Student: How can a binder cover exposed hydrophobic side chains on a β-sheet while satisfying the charges and backbone groups around them? That is the problem on SoxZ, a thiosulfate oxidation carrier complex protein from Pseudomonadota.

The target: MARPTRILVPKTAKKGEVIEIKTIINHHMETGFRRDDVGRVIPRDIITRFRCTFGGEVVFAMELFTGIAANPFIAFTTVATESGELAFEWEDQNGEVTRATATISVA

The starting minibinder, 85 residues long: RKYELVSTPNPDEEKKKVFEKIKKELKKKAKNEKDLKKAVKKAKKKLEKKLKVEVKVEKIKNKHQTTYVLMGEGFYLVANMNILN

In silico complex, binder last:
């Protein structure tokens, strides 16, 4: 299942520059602790893992747990060494993966 | 060198205070990888005690950067050491 994502990455950077990468995925992050109007538990449904590669090398990864707000916002830094592709993966609790990419030119 | 710390969006006021204190301590200690590793270990224990949750730590190391992420129920914190030499 596709989930909308937004990636904010500088289009260009100087070689050796520390750049900030900001990501968001549209996902409600249902905790499994809420109940509907008739008292039924609303099933848990969360993103559980995020990973970013730059030119094929992992530069950031983390697990996500319950209690993270809807539309998780993940920001981190990396060093801009070469022009290349940033690849992003979000995995949910069922193993479903959402992917996105961005490119950066490094001079 | 640039060091970056990120916490969960919209933490409650009690958690904000804990996270800001931890971020400040990590930033002060992040002058080299050895000191950052020690500071991350202390931060994990402090977070577990104050938040009463299990905290996992993930380390991502490549030739340009070492990153630690402390994470658990309702939060994550990122501590980077960028290797520019």
């Amino acid at each position: 299942m596709a989930r909308p994502t937004r990636i904010l990455v500088p289009k260009t950077a100087k070689k050796g520059e520390v750049i900030e990468i900001k990501t968001i995925i549209n996902h409600h992050m249902e905790t499994g602790f809420r109940r509907d109007d008739v008292g039924r538990v609303i099933p848990r449904d969360i993103i559980t893992r995020f990973r970013c590669t730059f030119g094929g090398e992992v530069v950031f990864a983390m697990e996500l747990f319950t209690g993270i707000a809807a539309n998780p916002f993940i920001a981190f830094t990396t060093v801009a060494t070469e022009s290349g592709e940033l690849a992003f993966e979000w995995e949910d609790q069922n193993g479903e993966v959402t992917r996105a990419t961005a490119t950066i030119s490094v001079a | 060198r640039k060091y970056e710390l990120v916490s969960t969006p919209n933490p409650d006021e009690e958690k904000k205070k804990v996270f800001e204190k931890i971020k400040k301590e990590l930033k002060k200690k992040a002058k080299n990888e050895k000191d950052l590793k020690k500071a991350v270990k202390k931060a994990k224990k402090k977070l577990e005690k104050k938040l009463k949750v299990e905290v996992k730590v993930e380390k991502i190391k490549n030739k340009h950067q070492t990153t630690y992420v402390l994470m658990g129920e309702g939060f994550y914190l990122v501590a980077n050491m960028n290797i520019l030499n």

Tutor: Every structure and outcome here is computed rather than measured. Each round alters the parent, meaning the best design so far. Substitutions are always in the binder, and the partners they touch belong to SoxZ.

Student: What comes of proline 9 to valine with phenylalanine 75 to arginine?

Tutor: Loop residue Pro9 grazes target Ala69 and Phe73, while Phe75, on strand 4, brushes Ile68. The variant ranks lower. Val9 rests against Phe73, but Arg75 finds no steady partner, and binder Gly74 loses its backbone hydrogen bond to target Thr66, suggesting a disturbed neighboring loop.

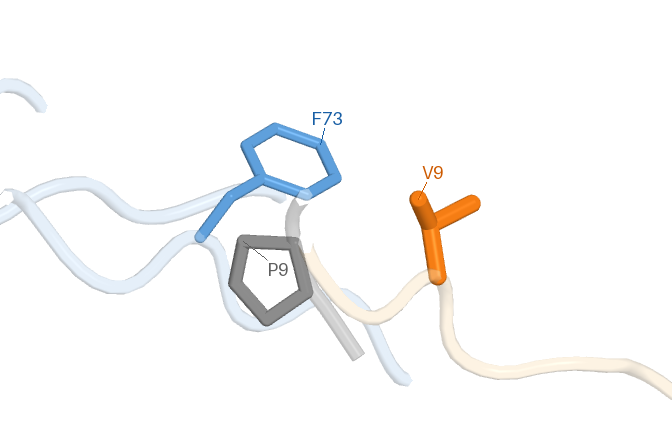
Proline 9 to valine near target Phe73, with the old binder laid onto the new pose: old side chain gray, new orange, target blue. In every panel, a dashed line is a polar contact in that particular model; the discussion ignores those that don't recur across predictions.

Student: And isoleucine 60 to phenylalanine, asparagine 62 to aspartate and methionine 71 to alanine?

Tutor: On strand 2, Ile60 covers target Val58 through Ala61, while Asn62 touches Glu57 and hydrogen-bonds to Val58's backbone. Met71, on strand 3, meets Met62, Glu63 and Phe65. Computed binding goes down sharply, and no reliable pose emerges. Lost methionine packing or an acid beside Glu57 could contribute.

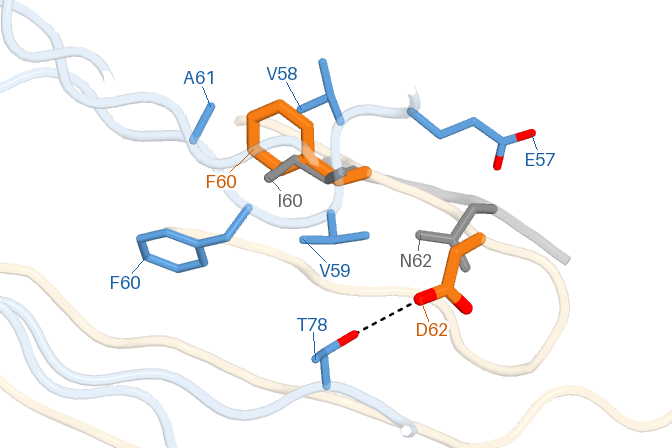
Isoleucine 60 to phenylalanine and asparagine 62 to aspartate, beside target Glu57 through Ala61.

Student: What about glutamate 4 to aspartate, asparagine 62 to histidine and glycine 72 to tyrosine?

Tutor: Glu4, on strand 1, touches target Thr77 near the like-charged Glu20. Asn62 bonds to Val58's backbone, and Gly72 skims Phe65. The calculation disfavors this set. His62 hydrogen-bonds to Glu57 instead, while Asp4 and Tyr72 lack steady contacts. Binder His64 and Met71 also lose packing, which may outweigh the gains.

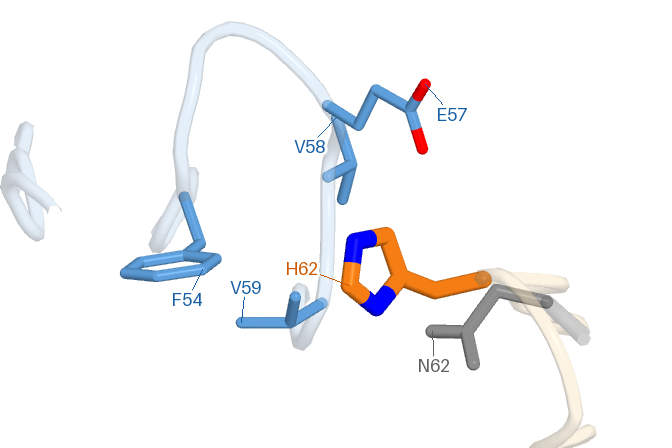
Asparagine 62 to histidine among target Phe54, Glu57, Val58 and Val59.

Student: How do isoleucine 60 to valine and methionine 71 to lysine fare?

Tutor: The originals cover much of the target stretch from Val58 to Phe65. Predicted affinity is far lower, with the binder's placement uncertain. Plausibly valine covers too little, or lysine brings charge onto a largely hydrophobic patch.

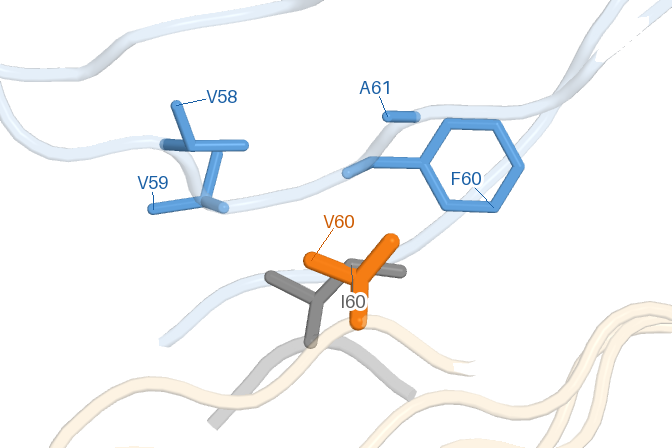
Isoleucine 60 to valine beside target Val58 through Ala61.

Student: And asparagine 62 to glutamate with glutamate 73 to arginine?

Tutor: Asn62 lies against target Glu57, and loop residue Glu73 lightly touches Phe65 and Thr66. The pair ranks far lower and gives no dependable complex. Glutamate might repel Glu57, and its charged side chain cannot donate a hydrogen bond as asparagine's can.

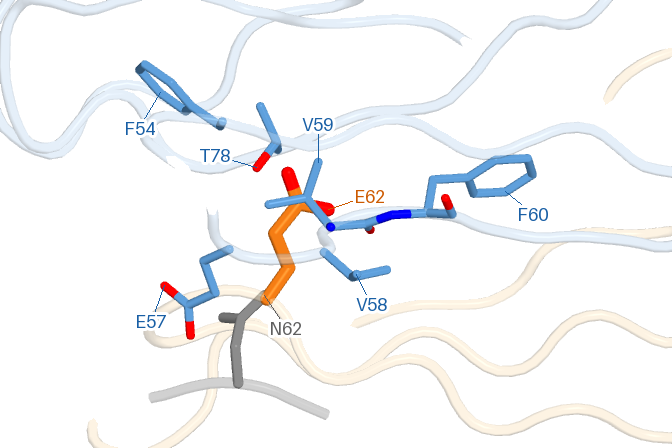
Asparagine 62 to glutamate, laid onto the parent's pose, near target Glu57 and Val58.

Student: What of glutamate 58 to phenylalanine, valine 69 to phenylalanine and valine 78 to isoleucine?

Tutor: Glu58 forms a salt bridge with target Arg49, and the valines, on strands 3 and 4, both touch Phe60. This round is strongly disfavored by the calculation. Without a trustworthy pose, crowding around Phe60 is only a guess.

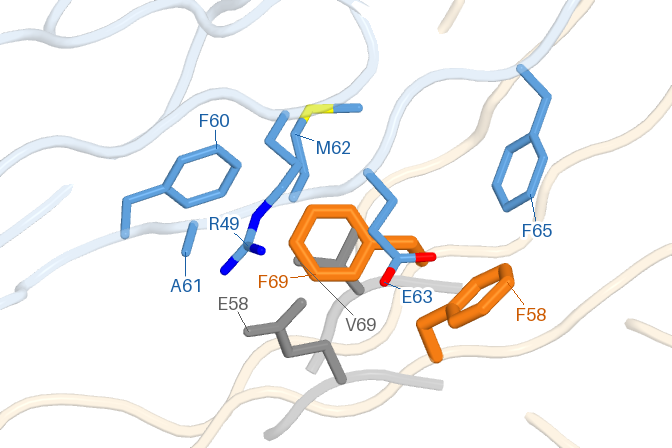
Valine 69 and glutamate 58, each to phenylalanine, near target Arg49, Phe60 and Ala61.

Student: Suppose we take glutamate 4 to arginine, isoleucine 60 to tryptophan and valine 69 to tryptophan?

Tutor: Glu4 meets target Thr77, while Ile60 and Val69 share Phe60. Computed binding goes down steeply, leaving the pose unresolved. Two bulky indole rings may not fit between the sheets.

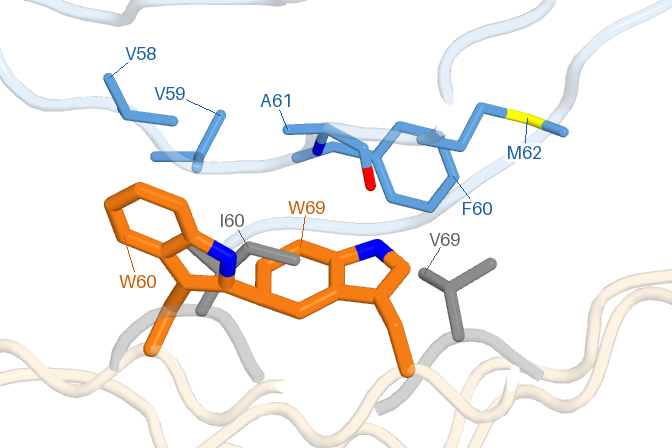
Isoleucine 60 and valine 69, each to tryptophan, beside target Val58 through Met62.

Student: And lysine 52 to glycine with isoleucine 83 to leucine?

Tutor: Both sit in loops without lasting target contact. The variant ranks higher and becomes the parent. Neither new residue engages SoxZ, so the contacts do not explain the gain.

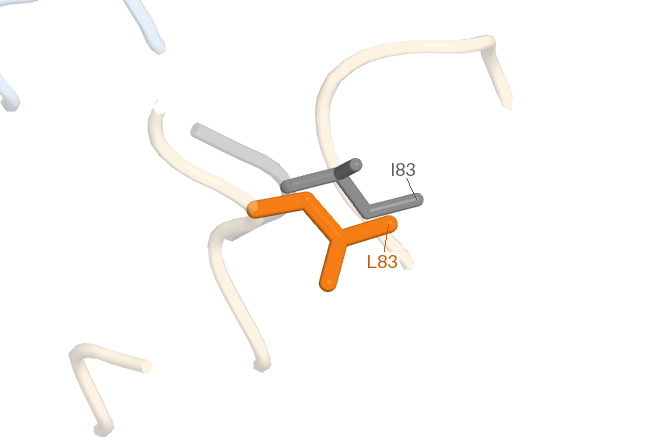
Isoleucine 83 to leucine, with no target residue close enough to draw.

Student: What follows from glutamate 58 to glutamine, phenylalanine 75 to methionine and tyrosine 76 to leucine?

Tutor: Glu58 pairs with target Arg49, and Phe75 brushes Ile68. Tyr76, on strand 4, lies against Met62 and hydrogen-bonds to Phe73's backbone. Predicted affinity is much lower. Gln58 and Met75 make only glancing contacts. Leu76 touches Met62 and Ile68 but has no hydroxyl, and losing tyrosine's bond, along with binder Gly74's to Thr66, may be the main cost.

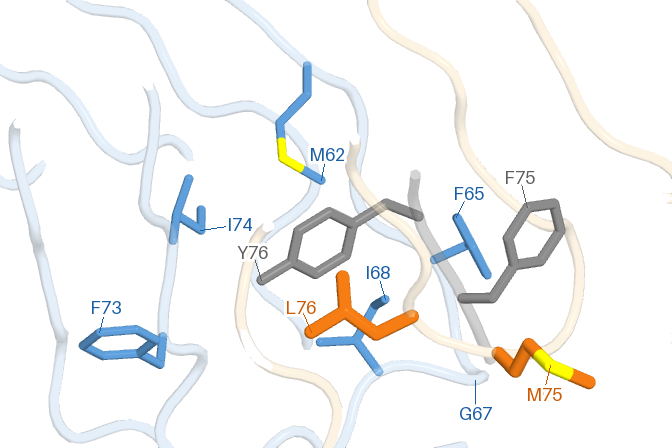
Tyrosine 76 to leucine and phenylalanine 75 to methionine, near target Met62, Ile68 and Phe73.

Student: How about threonine 8 to lysine, glutamine 65 to isoleucine and asparagine 82 to leucine?

Tutor: Thr8 grazes target Ile68. Gln65, on strand 3, hydrogen-bonds to Thr78 and the backbones of Thr77 and Val79, while Asn82 touches Val18 and Val79. The design ranks lower. Lys8 has no steady partner, Ile65 meets Val79, and Leu82 keeps only Val18. Hydrophobic contact seems a poor exchange for glutamine's bonds.

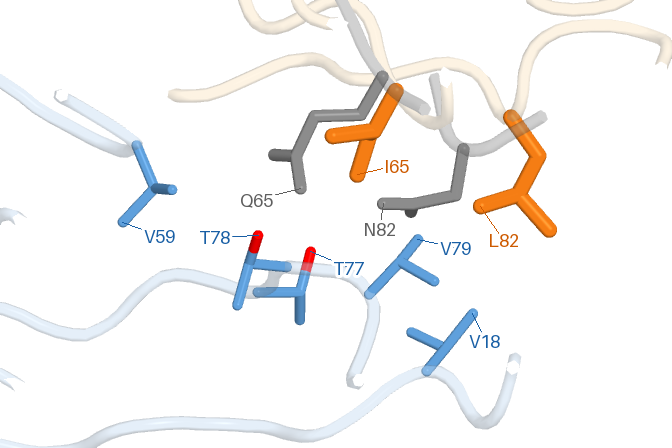
Glutamine 65 to isoleucine and asparagine 82 to leucine, near target Val18, Thr78 and Val79.

Student: And asparagine 10 to glycine with lysine 50 to glutamate?

Tutor: Asn10, in a loop, and Lys50, on helix 2, make no stable contact with SoxZ. Computed binding goes down. Their replacements make none either, so the interface offers no explanation.

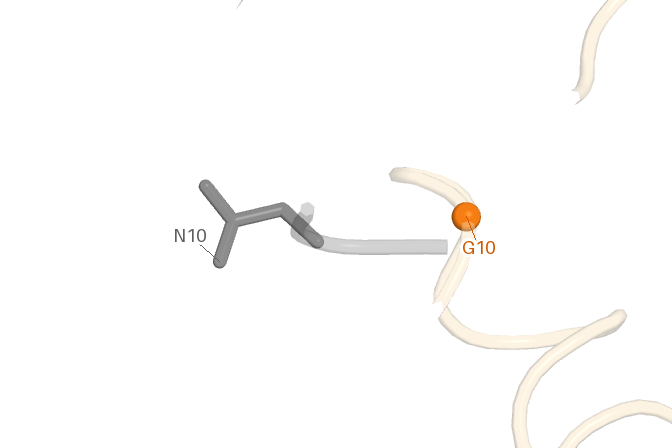
Asparagine 10 to glycine, with the old binder laid onto the new pose and no target residue nearby.

Student: What about tyrosine 3 to leucine, serine 7 to threonine and glutamate 58 to glutamine?

Tutor: The first two, on strand 1, lack steady partners, while Glu58 pairs with target Arg49 and touches Ala61. The calculation favors this set, making it the parent. Gln58 keeps Ala61 without the salt bridge, and binder Gln65 gains packing against Val79. The bridge appears dispensable, though no single substitution can take the credit.

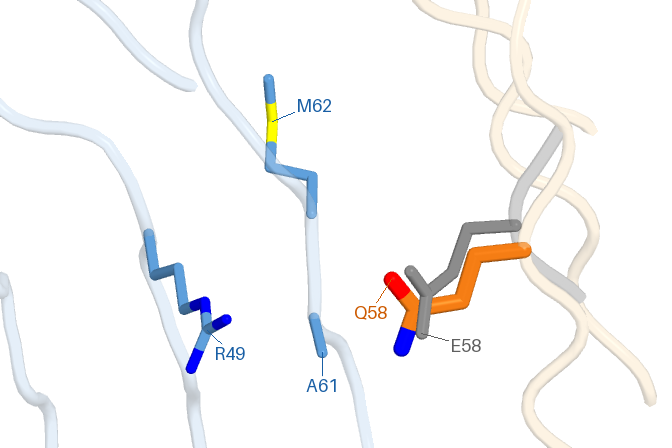
Glutamate 58 to glutamine beside target Arg49, Ala61 and Met62.

Student: How do glycine 74 to valine and asparagine 82 to glutamate compare?

Tutor: Gly74 shares a backbone hydrogen bond with target Thr66, and Asn82 touches Val18 and Val79. Predicted affinity is lower. Val74 meets Gly67 but loses that bond, and Glu82 retains only Val79. The loop may need glycine's flexibility to align its backbone.

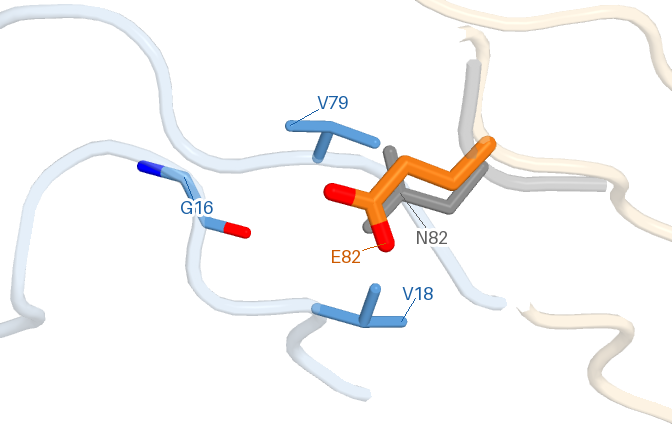
Asparagine 82 to glutamate near target Gly16, Val18 and Val79.

Student: And threonine 8 to valine with threonine 66 to isoleucine?

Tutor: Loop residue Thr8 skims target Ile68, and the binder's Thr66, on strand 3, has no regular partner. Computed binding goes up, so both substitutions carry forward. Val8 still only skims Ile68 and Ile66 adds no contact, leaving the cause unclear.

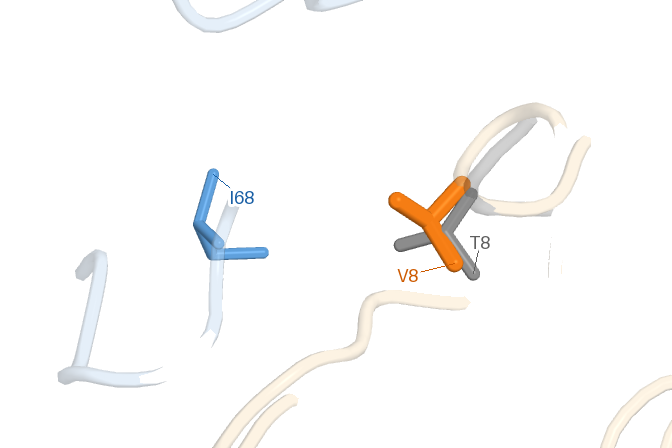
Threonine 8 to valine beside target Ile68.

Student: What comes of glutamine 65 to methionine with glutamate 73 to tryptophan?

Tutor: Gln65 hydrogen-bonds to target Thr78 and Val79's backbone, while Glu73 brushes Phe33, Phe65 and Thr66. The variant ranks far lower. Trp73 gains a bond to Thr66's backbone, but Met65 merely rests against Val59 and Thr78. The missing amide probably matters.

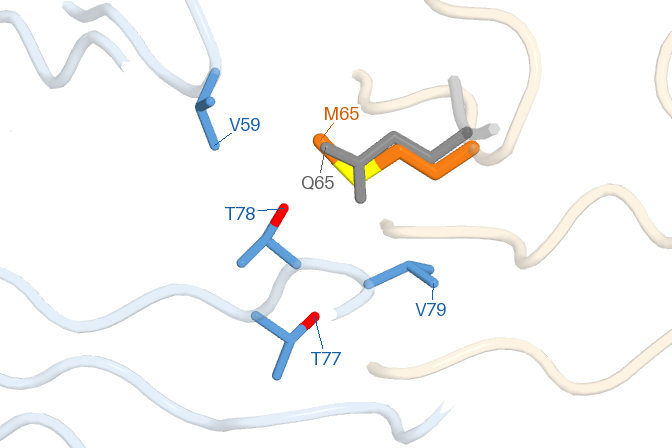
Glutamine 65 to methionine among target Val59, Thr77, Thr78 and Val79.

Student: And isoleucine 60 to tyrosine with tyrosine 76 to asparagine?

Tutor: Ile60 covers target Val58 through Phe60. Tyr76 touches Met62 and Ile74 and bonds to the backbones of Phe73 and Ala75. The calculation heavily disfavors the pair and cannot place the binder reliably. Tyrosine may fit poorly at 60, and asparagine may be too short at 76.

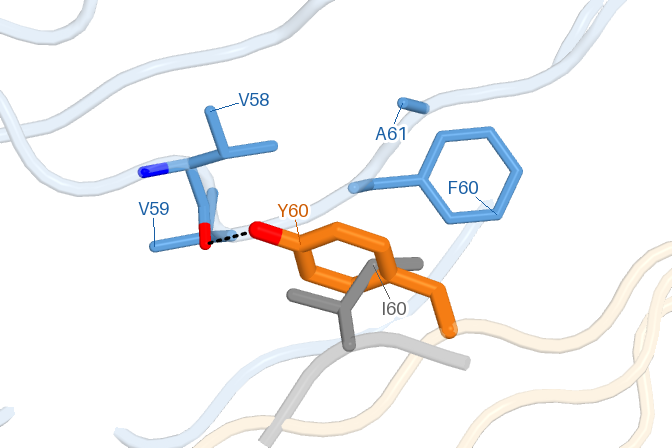
Isoleucine 60 to tyrosine beside target Val58 through Ala61.

Student: What about lysine 56 to isoleucine with glutamine 65 to arginine?

Tutor: Lys56, on strand 2, forms a salt bridge with target Glu63 and leans on Phe65, while Gln65 bonds to Thr78 and Val79. Predicted affinity is far lower. Ile56 keeps only Phe65, and Arg65 hydrogen-bonds to Thr77 instead. The lost charge pair or the redirected bonds could be responsible.

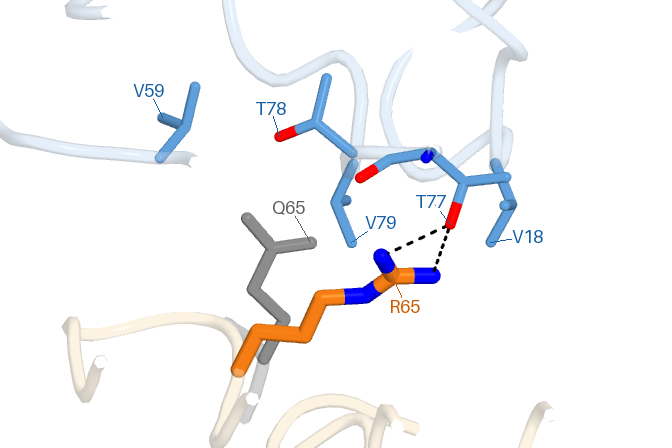
Glutamine 65 to arginine near target Thr77, Thr78 and Val79.

Student: Which design comes out best overall?

Tutor: The parent from round 14, which ranks far higher than the start and has a confidently predicted interface. It carries Leu3, Thr7, Val8, Gly52, Gln58, Ile66 and Leu83.

Its sequence: RKLELVTVPNPDEEKKKVFEKIKKELKKKAKNEKDLKKAVKKAKKKLEKKLGVEVKVQKIKNKHQITYVLMGEGFYLVANMNLLN

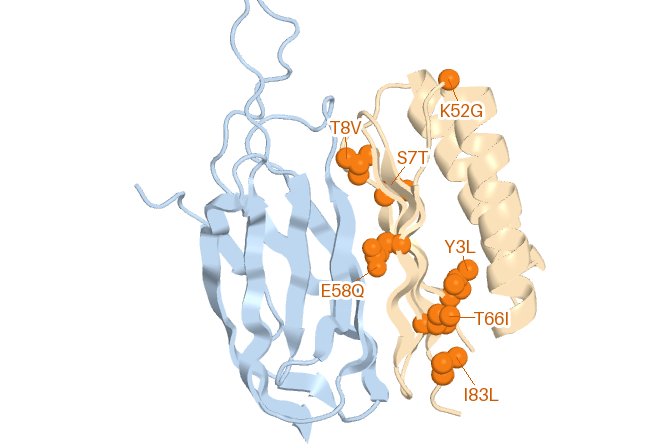
The final complex, target pale blue and binder pale orange, with side chains that differ from the start as orange spheres.

Student: So what does SoxZ want from a binder?

Tutor: The predictions favor a center of moderately sized hydrophobic side chains: binder Ile60, Val69 and Val78 around target Phe60, and Met71 across Met62 and Phe65. Around it, they favor precisely placed polar groups: Gln65's amide at target Thr78 and Val79, Tyr76's hydroxyl near the backbone of Phe73 and Ala75, a neutral Asn62 beside Glu57, a positive Lys56 opposite Glu63, and Gly74's backbone against Thr66.

They disfavor designs with aromatics at binder 60 or 69, acids at 62, alanine or lysine at 71, or the tested replacements for Gln65 and Tyr76. Because substitutions come in groups, each preference is an inference. The favored route keeps these main contacts and varies positions at or beyond the edge of the interface, though some changes there also rank lower.